Biochemist: The target is a pentapeptide repeat-containing protein: MNSILPINRPLADPSDLNALAFENVDIILYELFAAASRQGQGLIQGRAFTGCRFQGPAIILASSGVTFTDTNFGDSRGGIKNLLMRPLGDKAVGTIPMRDCQFIGCEFYGVGFTGPDEFLDQVSTLTNTPKA

The starting minibinder is: SEEERYRKEFLEFFKEQHIKYLERLLKKFGKDPKNRKALEDLIFEVKAVKEVDDEAIFGIADKQAEIVASLFQ

Predicted starting complex, target first:
Amino acid sequence: MNSILPINRPLADPSDLNALAFENVDIILYELFAAASRQGQGLIQGRAFTGCRFQGPAIILASSGVTFTDTNFGDSRGGIKNLLMRPLGDKAVGTIPMRDCQFIGCEFYGVGFTGPDEFLDQVSTLTNTPKA
Amino acid sequence: SEEERYRKEFLEFFKEQHIKYLERLLKKFGKDPKNRKALEDLIFEVKAVKEVDDEAIFGIADKQAEIVASLFQ
């Protein structure tokens, strides 16, 4: 499946989606999660992403150790706070759980975020990094 | 308010991204009649959502996750 992002770069090879580090590739988030799930994992854990672009639609449930540096969070229609999602109950169904993942120089397209209030408060103070 | 309008615009955009992704899956997997029916039914259901709030988006994402898991086994 071709990337929906405006810059043509290769999608990550499906056989490589369980790697610990990714550089300068486009990644379909649900395909990344499906690869982890096929290995019996219920989350995406311990990954480093540098210069990657992530295609949604997806909602990332961030737990401990998820960090963003020099990252563009995509079209938020008026502020990064619009990407932050809060379930009404104590369930956040339909999310992709992540732990101990670093995003450096990355870009997100069509991706929402949820997590503990501390994470949401921290992200709400970030400034979107302009696209290169 | 203007903030409420921007939030609503974003949620509508997010719903549209789900529809577009499901339509791409339909093109890739729709030769199988079972997959075609499941995807067409979900696309119709998502398009019928009139009031898009956070809970609606979580619900859409949950159903999308179920189909994706089935398609990529």

Structural biologist: All structures and binding effects here, however plausible, are predictions rather than measurements.

Biochemist: The first step puts alanine in place of binder Leu25, which has no steady contact, and glutamate in place of Ala65, which touches target Tyr30. Does that help or harm binding?

Structural biologist: It harms predicted binding. Glu65 reaches target Gly94 and Thr95, but backbone hydrogen bonds disappear elsewhere. Partly burying a charge may be costly.

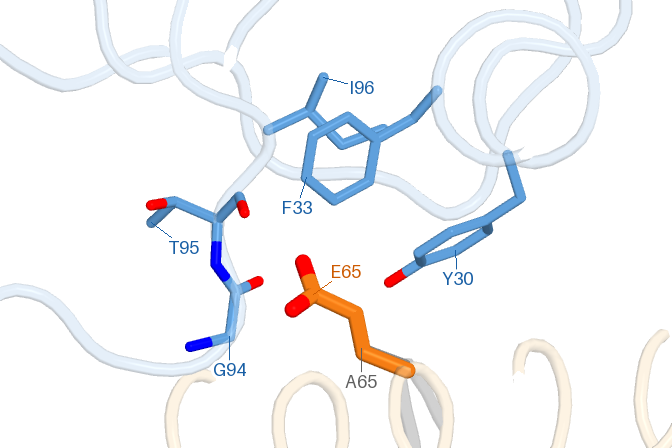
Glutamate in place of Ala65 near target Tyr30 and Thr95, with the old side chain gray, the new orange and target residues blue. Here and below, any dashes link polar atoms that lie close in one sampled model; the text goes by what most predictions agree on, which may be fewer bonds.

Biochemist: Binder Tyr6 touches target Arg77 and Gly78, and Arg24 the target's N-terminus. Can phenylalanine and lysine in their respective places out-bind the start?

Structural biologist: No, the prediction is a tie. Phe6 keeps both contacts while Lys24 only grazes target Gln55, so the hydroxyl and N-terminal contacts seem dispensable.

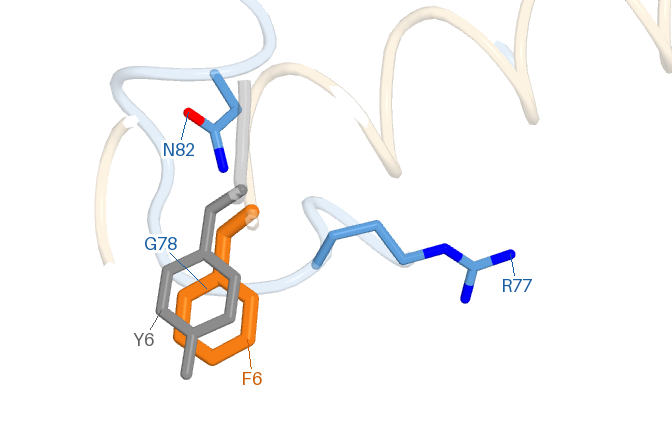
Phenylalanine in place of Tyr6, near target Arg77 and Gly78.

Biochemist: In helix 1, Arg7 hydrogen-bonds to the target backbone at Asn82 and Leu84, and Phe14 nestles among target Pro57, Ile59, Met85 and Val111. Could valine at 7 and tryptophan at 14 tighten the hold?

Structural biologist: No, the modelled hold is far looser. No reliable bound arrangement emerges, so contacts cannot explain why.

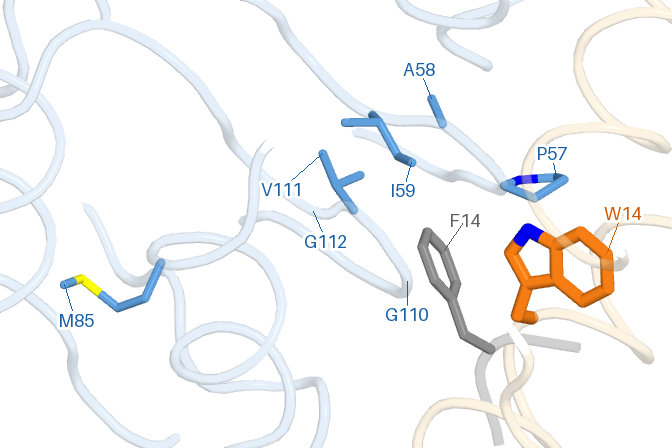
Tryptophan in place of Phe14, near target Pro57, Ile59 and Met85.

Biochemist: Does tyrosine in place of Phe14, alone in that pocket, leave the target bound more firmly?

Structural biologist: No, far less firmly, by prediction. Tyr14 hydrogen-bonds to the target backbone at Ala58 and Gly112 but leaves Pro57 and Ile59. Accommodating the hydroxyl probably disturbs the packing.

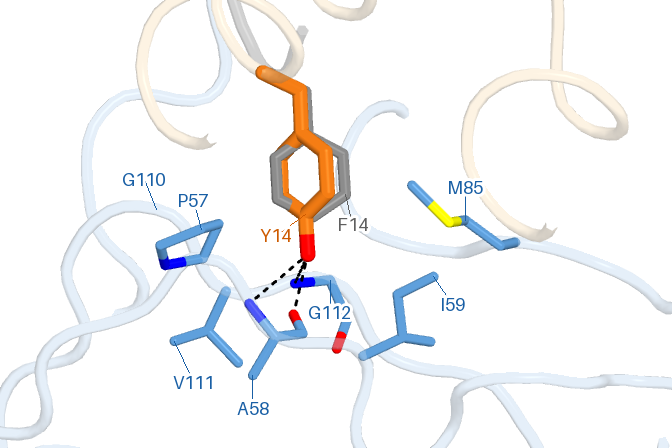
Tyrosine in place of Phe14, near target Ala58 and Gly112.

Biochemist: In helix 3, Gly59 has no steady partner and Ala65 meets target Tyr30. How do leucine at 59 and isoleucine at 65 fare?

Structural biologist: Better in the model, and this becomes the working design. Ile65 adds target Phe33, Gly94 and Thr95, while Leu59 brushes Val93. Filling that hydrophobic patch probably helps, though neither mutation is isolated.

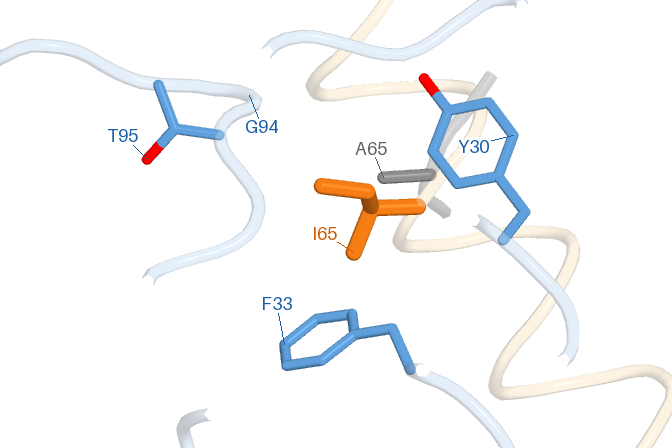
Isoleucine in place of Ala65, near target Tyr30 and Phe33.

Biochemist: Does glycine in place of Arg7, which bonds to target Asn82 and Leu84, help or harm?

Structural biologist: It is predicted to harm. Gly7 loses both hydrogen bonds, and its flexibility may also weaken the helix.

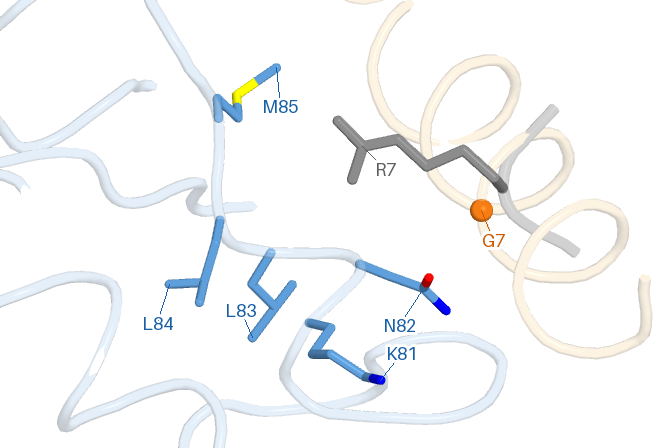
Glycine in place of Arg7, near target Asn82 and Leu84.

Biochemist: Take methionine in place of that same Arg7, with arginine in place of Tyr21, which lies against target Ile28, Tyr30 and Pro57. Can this out-bind the working design?

Structural biologist: No, its computed binding falls far short. Met7 touches target Asn82 without hydrogen bonding, and Arg21 scarcely reaches the surface. Either loss could contribute.

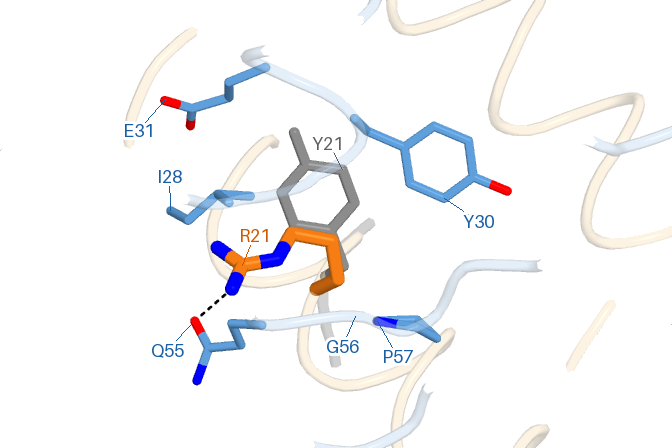
Arginine in place of Tyr21, near target Ile28, Tyr30 and Pro57.

Biochemist: Binder Ala61 touches target Gly94, and Gln64 target Tyr30. Could glutamine at 61 and leucine at 64 give a tighter hold?

Structural biologist: No, a looser one is expected. Gln61 hydrogen-bonds to target Tyr30 and Leu64 still touches it, so the local contacts offer little explanation, though helix 1 loses some packing.

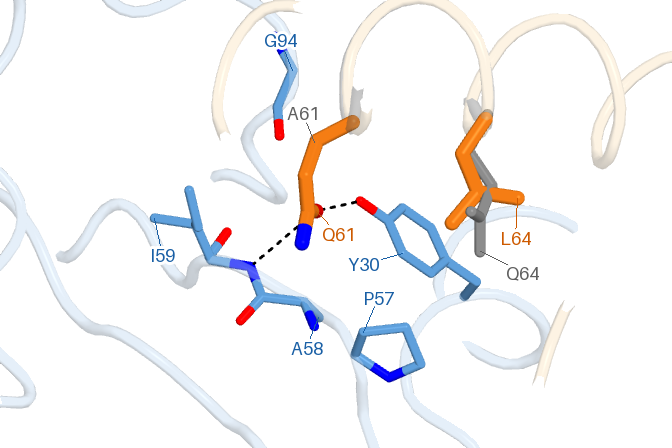
Glutamine and leucine in place of Ala61 and Gln64, near target Tyr30 and Gly94.

Biochemist: Binder His18 rests on target Pro57, and Ile57 on target Met85. Is the target bound more firmly with phenylalanine at 18 and valine at 57?

Structural biologist: No, about as firmly in the model. Each keeps its partner, and neither is carried forward.

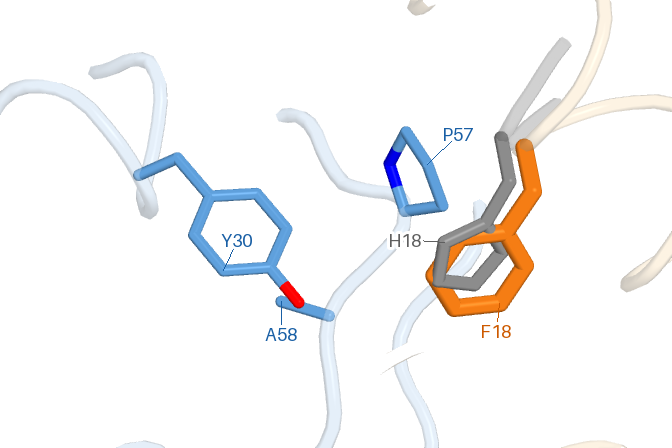
Phenylalanine in place of His18, near target Pro57.

Biochemist: How does aspartate fare in place of Phe10, which leans on target Leu83?

Structural biologist: Far worse, by prediction. Asp10 forms a salt bridge with target Arg77 but abandons Leu83, and neighboring polar contacts break. An ion pair apparently cannot replace that nonpolar packing.

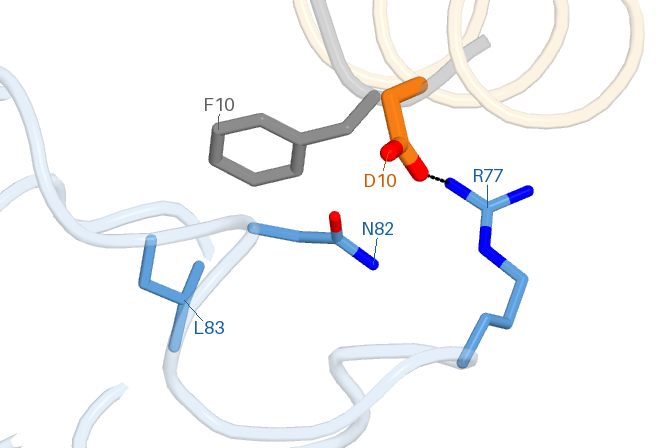
Aspartate in place of Phe10, near target Arg77 and Leu83.

Biochemist: Ala69, late in helix 3, makes no lasting contact. Does leucine in its place help or harm?

Structural biologist: It helps predicted binding and joins the working design. Leu69 reaches Phe33 and Ala34 on a target helix, probably burying surface that alanine is too short to cover.

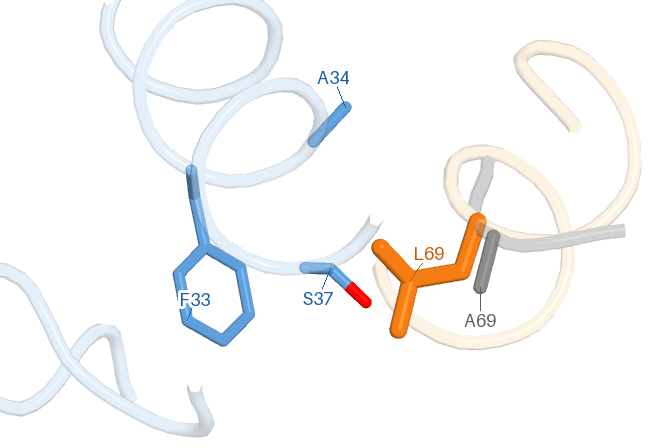
Leucine in place of Ala69, near target Phe33 and Ala34.

Biochemist: Binder Asp54 touches target Met85 and bonds to the Arg86 backbone, while binder Phe58 spans target Ile59 and the loop from Met85 to Thr95. Can serine at 54 and arginine at 58 out-bind the working design?

Structural biologist: No, they fall short in the model. Ser54 loses contact, and Arg58 bonds to the target backbone at Arg86 and Val93 but leaves Ile59 and Met85. Uncovering Met85 may contribute.

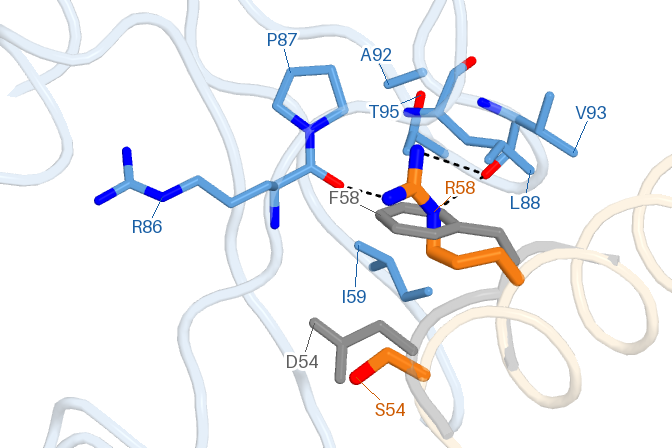
Arginine and serine in place of Phe58 and Asp54, near target Arg86 and Val93.

Biochemist: Could histidine in place of Arg7, the partner of target Asn82 and Leu84, and serine in place of His18, beside target Pro57, tighten the hold?

Structural biologist: Yes, the computed hold is tighter, and both are kept. His7 retains the backbone bond to target Asn82, Ser18 only skims Pro57, and binder Phe10 gains target Gly110, Val111 and Gly112. That repacking may be the benefit, but neither mutation can be credited alone.

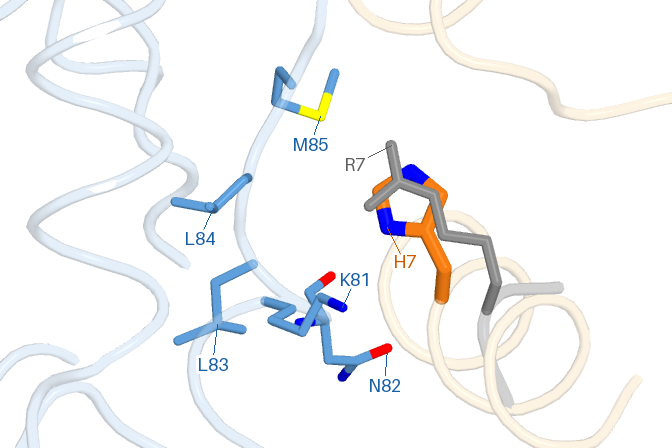
Histidine in place of Arg7, near target Asn82 and Leu84.

Biochemist: Binder Ile57 touches target Met85, and Gln64 now hydrogen-bonds to target Tyr30. Do valine at 57 and tyrosine at 64 bind the target more firmly?

Structural biologist: No, less firmly, as modelled. Val57 keeps its contact, while Tyr64 meets target Tyr30 and Pro57 without the hydrogen bond. That loss is the likelier cause, since valine is tolerated in an earlier step.

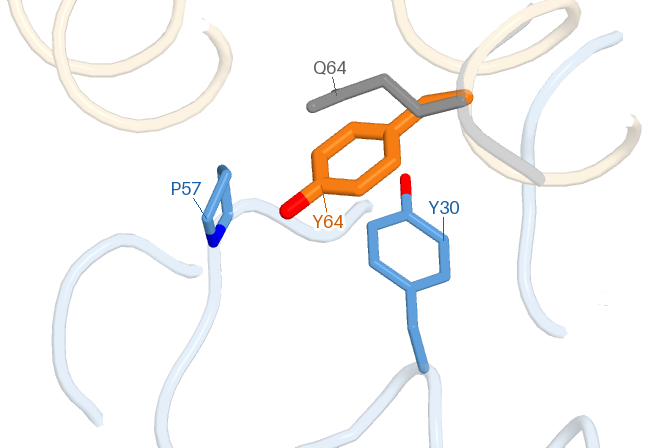
Tyrosine in place of Gln64, near target Tyr30 and Pro57.

Biochemist: How does glutamate fare in place of Asp54, the partner of target Met85 and Arg86?

Structural biologist: About equally, by prediction. The longer acid preserves the packing and backbone bond, and the working design keeps Asp54.

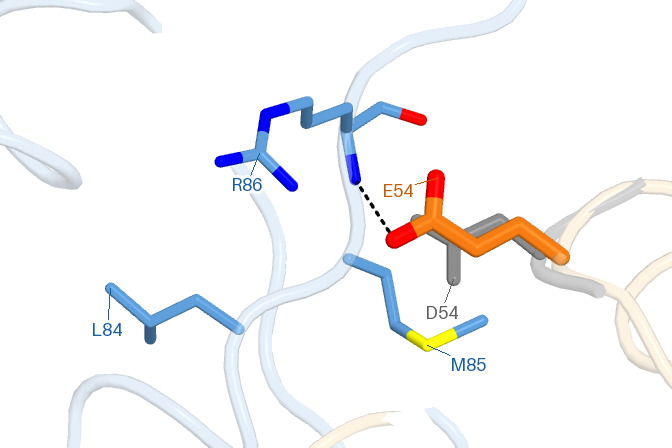
Glutamate in place of Asp54, near target Met85 and Arg86.

Biochemist: Binder Phe14 now touches target Pro57, Ala58 and Ile59, and Ala61 target Ile59 and Gly94. Do leucine at 14 and phenylalanine at 61 help or harm?

Structural biologist: Neither, really, in the model, so they are not kept. Leu14 shifts to target Gly110, while Phe61 covers the vacated patch, possibly compensating.

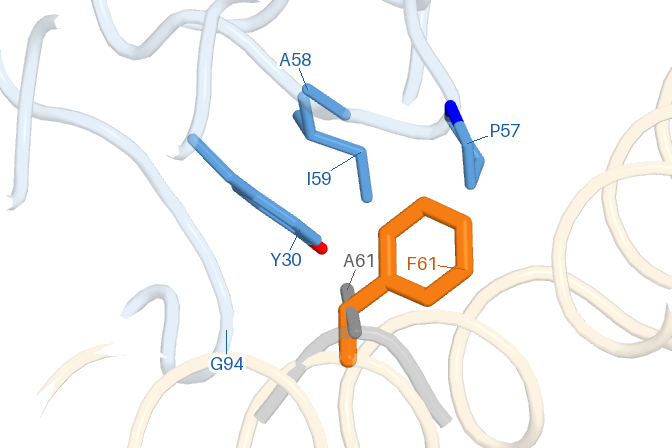
Phenylalanine in place of Ala61, near target Pro57, Ala58 and Ile59.

Biochemist: Can that same leucine in place of Phe14 out-bind the working design when paired with aspartate in place of Phe58, which covers target Ile59 and the Met85 loop?

Structural biologist: No, predicted binding ties. Leu14 again meets target Gly110, so it seems tolerable even without Phe61. Asp58 hydrogen-bonds to the target backbone at Val93 and Gly94, perhaps offsetting the lost ring.

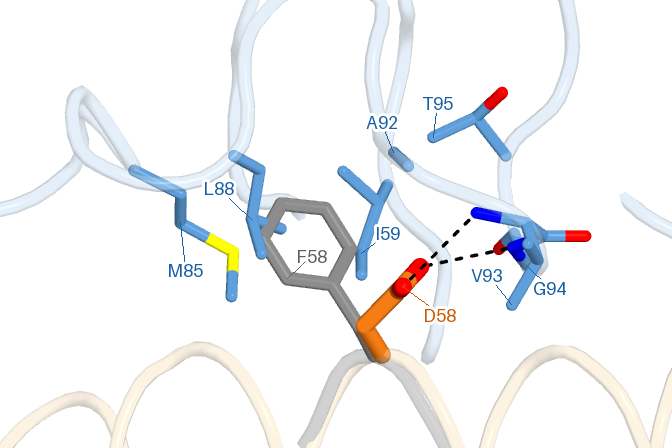
Aspartate in place of Phe58, near target Val93 and Gly94.

Biochemist: Which design comes out best?

Structural biologist: The one carrying His7, Ser18, Leu59, Ile65 and Leu69, predicted to bind far better than the start, with a confidently modelled interface: SEEERYHKEFLEFFKEQSIKYLERLLKKFGKDPKNRKALEDLIFEVKAVKEVDDEAIFLIADKQIEIVLSLFQ

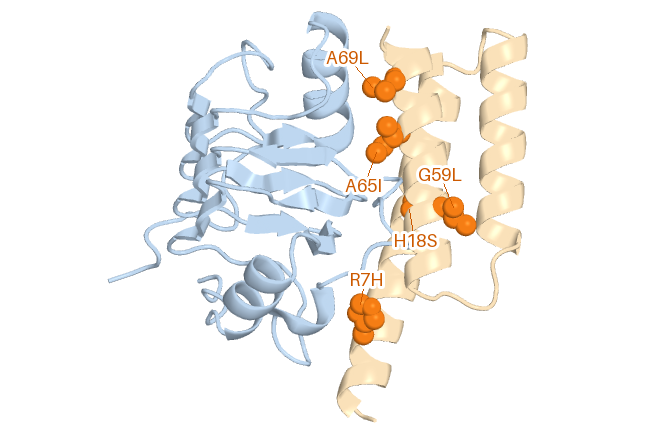
The final complex, with the target pale blue, the binder pale orange and side chains that differ from the start as orange spheres.

Biochemist: What does this target want from a binder?

Structural biologist: On helix 1, the predictions favor phenylalanine at 10 against target Leu83, phenylalanine or perhaps leucine at 14, and probably tyrosine at 21. Position 7 seems to need a side chain that hydrogen-bonds to the target's Asn82 backbone.

On helix 3, they favor branched hydrophobic residues at 65 and 69 against target Tyr30, Phe33 and Ala34, glutamine at 64 beside Tyr30, and an acid at 54 for the target's Arg86 backbone. Binder Phe58 packs broadly, though aspartate there ties in one pairing.

They argue most clearly against aspartate at 10, tyrosine at 14 and glycine at 7. Paired mutations also cast doubt on tryptophan at 14, arginine at 21 or 58, and glutamate at 65. A new hydrogen bond or salt bridge is no assurance of better predicted binding when it displaces existing packing.